Target, a peptidase inhibitor family I36 protein (possibly one domain of it): MRKMFSAAAAFATAATAVVAMSGAAQAAPADDSWDGCPYGAVCIYGQGVVPANNPHPTDVYYSYGAHNLSNQVGNHWVLNNQYGGASMSLCKGYNGTDCGTPIAQGYGVNADLTPINSITLNRP

Starting design, a 66-residue minibinder: QVRRIRRSSGDLSVDLTGMSREEAVEAIMEAMREASGGPDFESEAERRAFAERYVDAGYNFFALKQ

Folding the sequences together gives this model.
Amino acid sequence: MRKMFSAAAAFATAATAVVAMSGAAQAAPADDSWDGCPYGAVCIYGQGVVPANNPHPTDVYYSYGAHNLSNQVGNHWVLNNQYGGASMSLCKGYNGTDCGTPIAQGYGVNADLTPINSITLNRP
Amino acid sequence: QVRRIRRSSGDLSVDLTGMSREEAVEAIMEAMREASGGPDFESEAERRAFAERYVDAGYNFFALKQ
């Protein structure tokens, strides 16, 4: 099981590195970025945006603790690309209060952020 | 049959829309077994309790990093 991504297809595309505009050939996404969410971050995507189709988060958070949100209306994908057992929560209050079920590392949800006023990045 | 995997975002995603609660829990549990990340569980009962919390949180769409 641990060798799934080590079986990545051999790339014989050195002939035209111009087509390397795909990030997959660089293996940088395999450095644990997730649909444009950097490794170690929690990311929020724009309303109605599907991360796999538009891998450009609008908000990226790295530090543990609360982060107040503004103008997050309707449904958004939130990806938790943290590691080491870290989780994150969507909170109705500001400053990390009134928080919902923690979202484990490597998990994401599409949620209505209208009532959400902060998120927390939680230490393991 | 579990509605395990639908591609909606990321490498692995689950759309729970239209599922009964039991179907939704089973879909999340199956996705958790296929994902390479996430928390470790000491038992299937613990995994199920975790999945139930996610389903009961009211989200319909989940993504799991492979």

The site centers on the target strand running through Gly106, Tyr107, Gly108, Val109 and Asn110. The binder's third strand pairs with it through backbone hydrogen bonds, its side chains reaching target Trp34, Trp77 and Asn81. The binder's second helix lies against target Thr101, Ile103 and Ala104.

Every structure and outcome here is computed, and nothing is measured. Each step modifies the baseline, the best design so far.

## Step 1: Positions 39, 54 and 65

Would ordering proline 39 to glutamine, tyrosine 54 to lysine and lysine 65 to tyrosine give a better binder? Pro39 and Tyr54 both meet target Ala104 and Tyr107, while Lys65 hydrogen-bonds to target Asp32 and Asn81.

Result: No, a far worse binder is predicted. No reliable complex emerges, so the replacements cannot be judged separately.

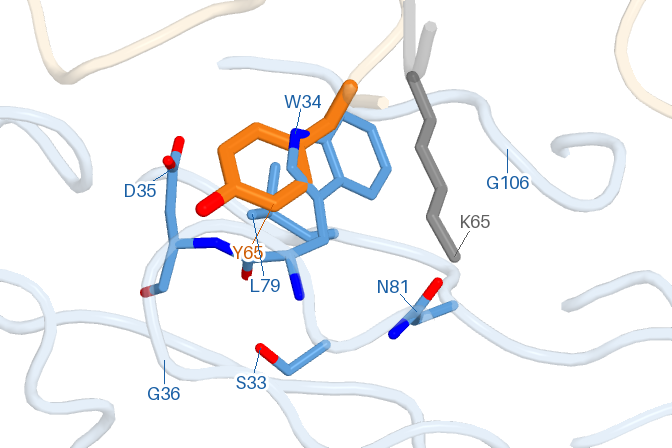
Lysine 65 to tyrosine, overlaid on the earlier pose near target Trp34 and Asn81, with the old side chain gray, the new orange and target residues blue. These views use one predicted model apiece and draw its polar contacts as dashes; a bond that most other predictions lack is treated as absent in the text.

## Step 2: Positions 54 and 62

Is the version with tyrosine 54 to isoleucine and phenylalanine 62 to arginine a better binder? Tyr54 covers target Ile103 and Tyr107 and hydrogen-bonds to the Ala104 backbone; Phe62 touches target Val109.

Result: No, it is predicted to be poorer. The pose shifts, and Arg62 forms a salt bridge with target Asp35. That apparently cannot offset Ile54 only grazing the surface and binder Phe61 leaving target Trp77.

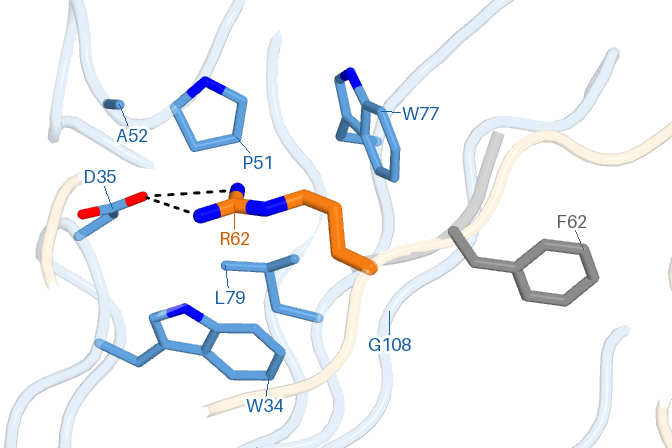
Phenylalanine 62 to arginine, with target Trp34, Asp35 and Trp77.

## Step 3: Positions 8, 39 and 53

Would serine 8 to tryptophan, proline 39 to tryptophan and arginine 53 to glutamine improve the binder? Ser8 has no steady contact, Pro39 rests against target Ala104 and Tyr107, and Arg53 meets target Thr101.

Result: Probably not; the prediction looks far worse. The binder's placement becomes uncertain, perhaps because the tryptophans are too bulky.

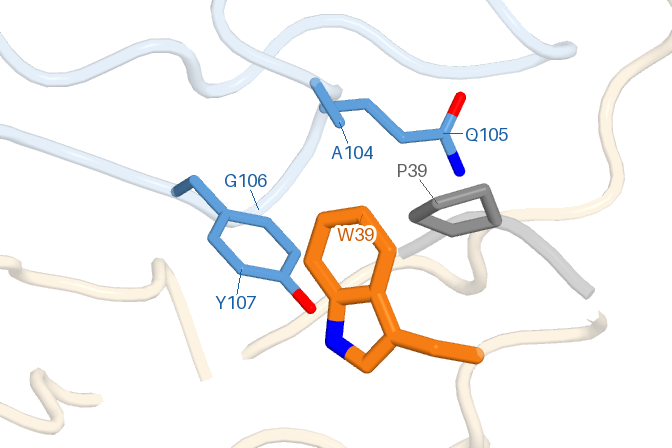
Proline 39 to tryptophan, overlaid on the earlier pose beside target Ala104 and Tyr107.

## Step 4: Positions 38 and 64

Would glycine 38 to histidine and leucine 64 to phenylalanine give a better binder? Gly38 brushes target Gln105 and Tyr107, and Leu64 leans on the same tyrosine.

Result: No, a far worse one is expected, with no dependable pose. Added rings may crowd target Tyr107.

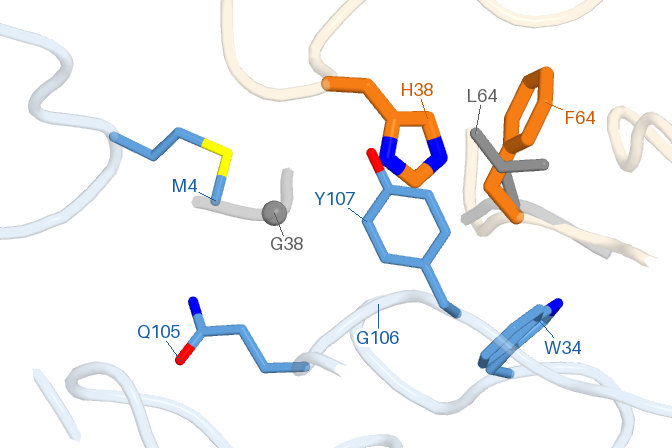
Leucine 64 to phenylalanine and glycine 38 to histidine, around target Gln105 and Tyr107.

## Step 5: Positions 11 and 40

Does the version with aspartate 11 to threonine and aspartate 40 to arginine beat the baseline? Asp11 sits near target Asp35, also negatively charged; Asp40 makes no lasting contact.

Result: Yes, it is predicted to be the better binder and becomes the baseline. Thr11 hydrogen-bonds to target Trp34 and Asp35, while Arg40 stays off the surface. Trading repulsion for hydrogen bonding is a plausible cause, though neither replacement is tested alone.

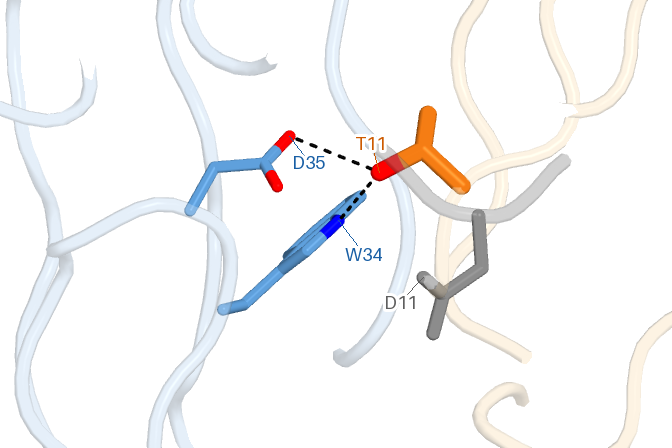
Aspartate 11 to threonine, beside target Trp34 and Asp35.

## Step 6: Positions 11, 36 and 54

Would threonine 11 to isoleucine, serine 36 to aspartate and tyrosine 54 to phenylalanine help? Thr11 hydrogen-bonds to target Trp34 and Asp35, and Tyr54 to the target backbone at Pro102 and Ala104. Ser36 has no regular partner.

Result: Probably not; modelled binding looks far worse, and no convincing pose is found. The hydroxyls removed at 11 and 54 may be missed.

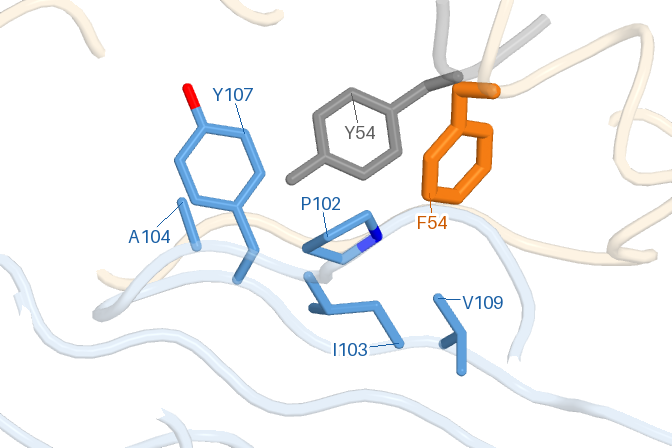
Tyrosine 54 to phenylalanine, near target Pro102, Ala104 and Tyr107.

## Step 7: Positions 59 and 66

Would ordering tyrosine 59 to methionine and glutamine 66 to arginine give a better binder? Tyr59 spans target Leu90, Val109 and Ala111; Gln66 has no stable contact.

Result: No, a far worse binder is predicted. Met59 keeps only target Val109, and Arg66 gains nothing. A slender chain seems to cover this hydrophobic patch less well than a broad ring.

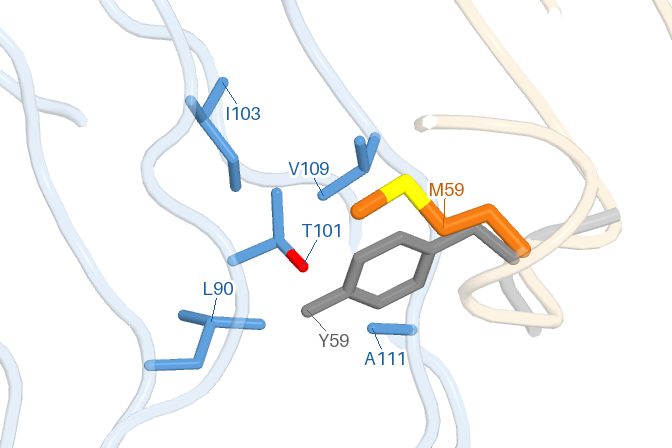
Tyrosine 59 to methionine, with target Leu90, Val109 and Ala111.

## Step 8: Positions 54 and 63

Is the version with tyrosine 54 to asparagine and alanine 63 to lysine better? Tyr54 lies over target Ile103 and Tyr107, and Ala63 nestles among target Trp34, Trp77 and Gly108.

Result: No, it is predicted to be far poorer, without a trustworthy pose. Asparagine may be too short to stand in for tyrosine, and lysine too long for alanine's niche.

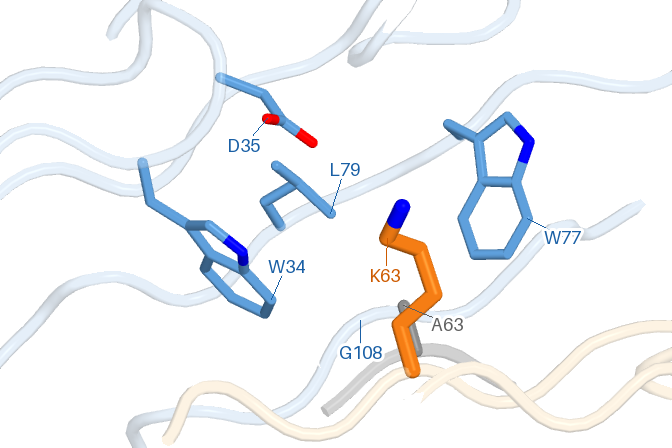
Alanine 63 to lysine, among target Trp34, Trp77 and Gly108.

## Step 9: Positions 59 and 63

Would tyrosine 59 to leucine and alanine 63 to glutamine make the binder better? Tyr59 covers the target's Leu90 patch, and Ala63 faces target Trp34 and Trp77.

Result: Probably not; the computed outcome looks far worse, with docking unresolved. Lost coverage at 59, crowding at 63 or both could be responsible.

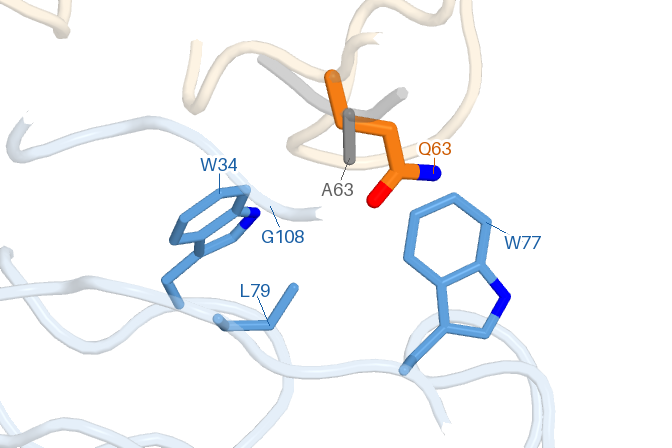
Alanine 63 to glutamine, near target Trp34 and Trp77.

## Step 10: Positions 32 and 64

Would methionine 32 to phenylalanine and leucine 64 to proline give a better binder? Both original residues press against target Tyr107.

Result: No, a far worse one is expected, and its position is unclear. Proline lacks a backbone NH and may distort the pairing strand, although Phe32 could contribute.

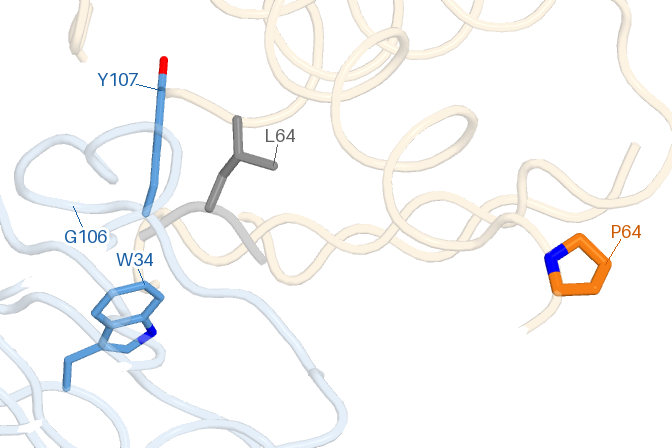
Leucine 64 to proline, overlaid on the earlier pose by target Gly106 and Tyr107.

## Step 11: Positions 8 and 63

Does the version with serine 8 to methionine and alanine 63 to phenylalanine beat the baseline? Ser8 skims target Ala52; Ala63 fits against target Trp34, Trp77 and Gly108.

Result: No, it is predicted to be poorer. Met8 reaches target Val50 and Ala52. Phe63 gains target Val109 and Asn110 but loses Trp34, while binder Phe61 leaves target Trp77 and binder Phe62 leaves Val109. The new ring seems to displace its neighbors.

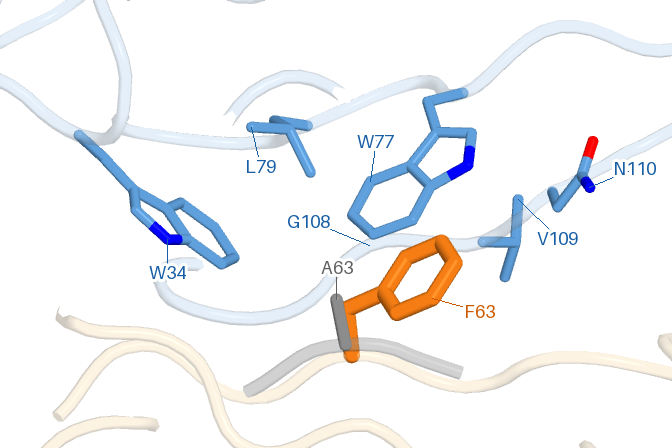
Alanine 63 to phenylalanine, with target Trp34, Trp77 and Val109.

## Step 12: Position 65

Would lysine 65 to arginine improve the binder? Lys65 runs along target Trp34, hydrogen-bonds to Asn81 and pairs with the Gly106 backbone.

Result: Probably not; the prediction looks far worse, with no credible pose. Positive charge alone is evidently insufficient; arginine's broad, flat tip may suit this spot poorly.

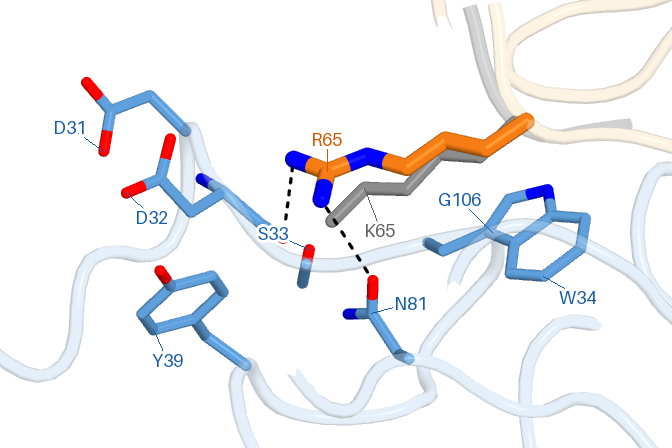
Lysine 65 to arginine, near target Trp34, Asn81 and Gly106.

## Step 13: Position 13

Would ordering serine 13 to phenylalanine give a better binder? Ser13, on the second strand, has no steady target contact.

Result: Yes, a better binder is predicted, and it becomes the baseline. Phe13 settles against target Ala52 and Trp77, and binder Tyr54 picks up target Thr101. The ring probably buries hydrophobic surface that serine cannot reach.

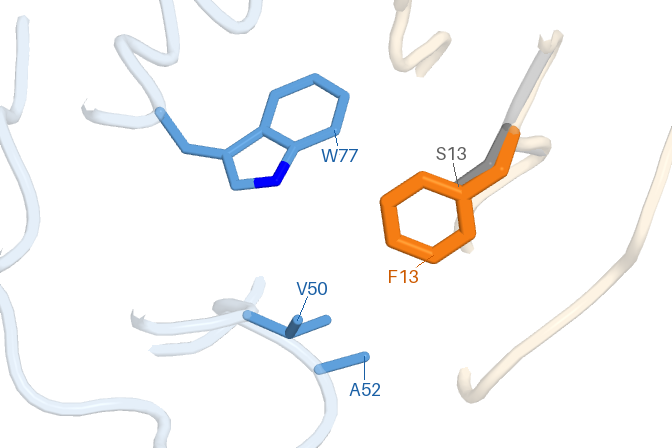
Serine 13 to phenylalanine, with target Val50, Ala52 and Trp77.

## Step 14: Positions 2, 8 and 28

Is the version with valine 2 to proline, serine 8 to isoleucine and isoleucine 28 to leucine better? Only Ser8 touches the target, lightly, at Ala52.

Result: Yes, it is predicted to be better, and all three replacements carry forward. Ile8 rests on target Ala52, and binder Phe13 extends to target Val50 and Pro51. This larger hydrophobic cluster may explain the gain, though Pro2 and Leu28 could help indirectly.

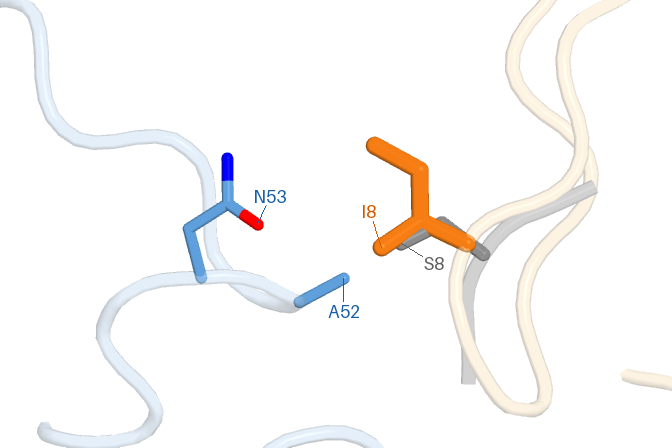
Serine 8 to isoleucine, beside target Ala52 and Asn53.

## Step 15: Positions 13 and 65

Would phenylalanine 13 to histidine and lysine 65 to tyrosine help? Phe13 contacts target Val50, Pro51, Ala52 and Trp77; Lys65 meets target Trp34, Asn81 and Gly106.

Result: Probably not; modelled binding looks worse. His13 retains only target Trp77, and Tyr65 keeps target Trp34 and Gly106 but lacks the Asn81 hydrogen bond. Either loss could matter.

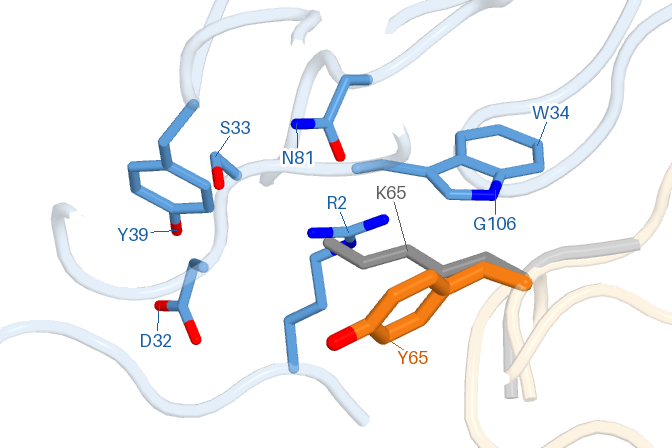
Lysine 65 to tyrosine, with target Trp34, Asn81 and Gly106.

## Step 16: Positions 13, 61 and 64

Would phenylalanine 13 to serine, phenylalanine 61 to valine and leucine 64 to isoleucine give a better binder? Phe13 bridges target Ala52 and Trp77, Phe61 meets target Trp77 and Asn110, and Leu64 touches target Tyr107.

Result: No, a worse one is expected. Val61 and Ile64 keep those partners, but Ser13 falls out of contact. Given step 13, that is the likeliest cost.

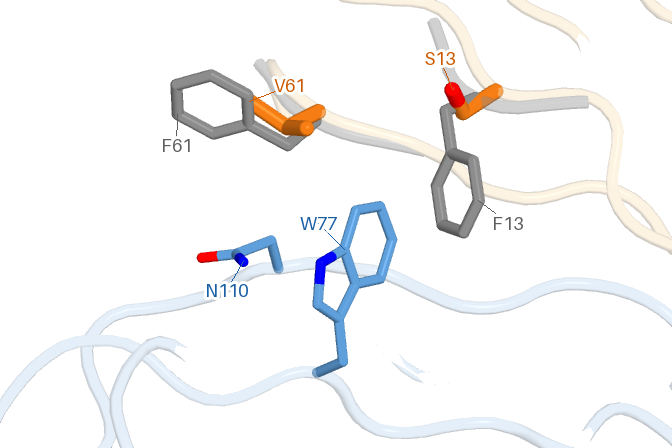
Phenylalanine 61 to valine and phenylalanine 13 to serine near target Trp77 and Asn110, with the old binder overlaid on the new pose.

## Step 17: Positions 8 and 39

Does the version with isoleucine 8 to tyrosine and proline 39 to methionine beat the baseline? Ile8 touches target Ala52; Pro39 meets target Ala104 and Tyr107.

Result: No, they are predicted to be on par, so the baseline stays. Tyr8 and Met39 keep the same partners, suggesting some latitude at both positions.

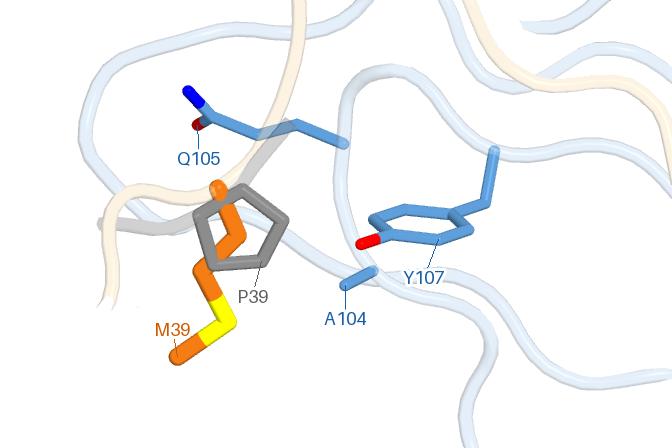
Proline 39 to methionine, beside target Ala104 and Tyr107.

## Step 18: Position 62

Would phenylalanine 62 to isoleucine make the binder better? Phe62 lies against target Val109.

Result: Probably not; predicted binding looks unchanged, and Phe62 stays. Ile62 only brushes target Trp77 and Gly108, while other contacts rearrange around target Thr101. This ring appears dispensable.

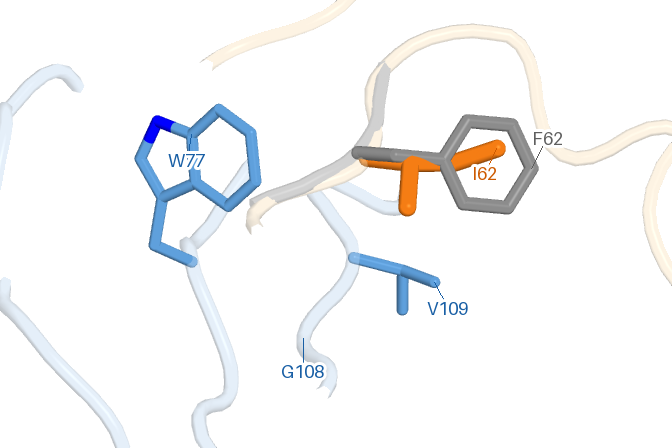
Phenylalanine 62 to isoleucine, with target Trp77, Gly108 and Val109.

## Step 19: Positions 11, 37 and 62

Would ordering threonine 11 to valine, glycine 37 to alanine and phenylalanine 62 to methionine give a better binder? Thr11 hydrogen-bonds to target Trp34 and Asp35, Gly37 grazes target Gln105 and Gly106, and Phe62 touches target Val109.

Result: No, a worse binder is predicted. Ala37's backbone hydrogen-bonds to target Gln105 and Met62 adds target Tyr107, but Val11 merely leans on target Trp34. Its missing hydroxyl, and looser contact around target Ala52, probably outweigh the gains.

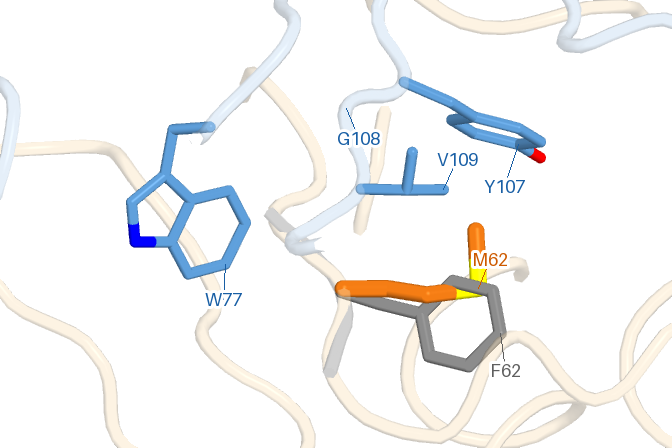
Phenylalanine 62 to methionine, with target Tyr107 and Val109.

## What the target wants

The best design comes from step 14 and carries Pro2, Ile8, Thr11, Phe13, Leu28 and Arg40. Its modelled interface is confident, and it is predicted to bind far better than the start.

Final design: QPRRIRRISGTLFVDLTGMSREEAVEALMEAMREASGGPRFESEAERRAFAERYVDAGYNFFALKQ

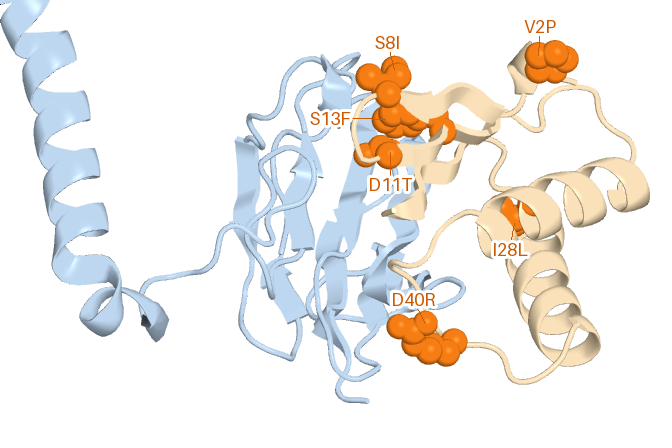
The final complex, target pale blue and binder pale orange, with side chains that differ from the start as orange spheres.

The predictions favor an intact binder strand from 61 to 65, paired with target Gly106, Gly108 and Asn110. Along it, they prefer small Ala63 by the target's tryptophans, aliphatic Leu64 against target Tyr107, and Lys65 reaching target Asn81. They also favor tyrosine at 54, combining ring contact with hydrogen bonding to the target backbone, and at 59, covering target Leu90, Val109 and Ala111.

The predicted gains point to a neutral hydroxyl at 11 beside target Asp35, phenylalanine at 13 between target Ala52 and Trp77, and possibly a hydrophobic neighbor at 8. Positions 8, 39 and 62 allow some variation.

The predictions discourage negative charge facing target Asp35, bulk at 63, proline in the pairing strand and arginine at 65. Only the last is tested alone, so the other cautions remain inferences from combined replacements.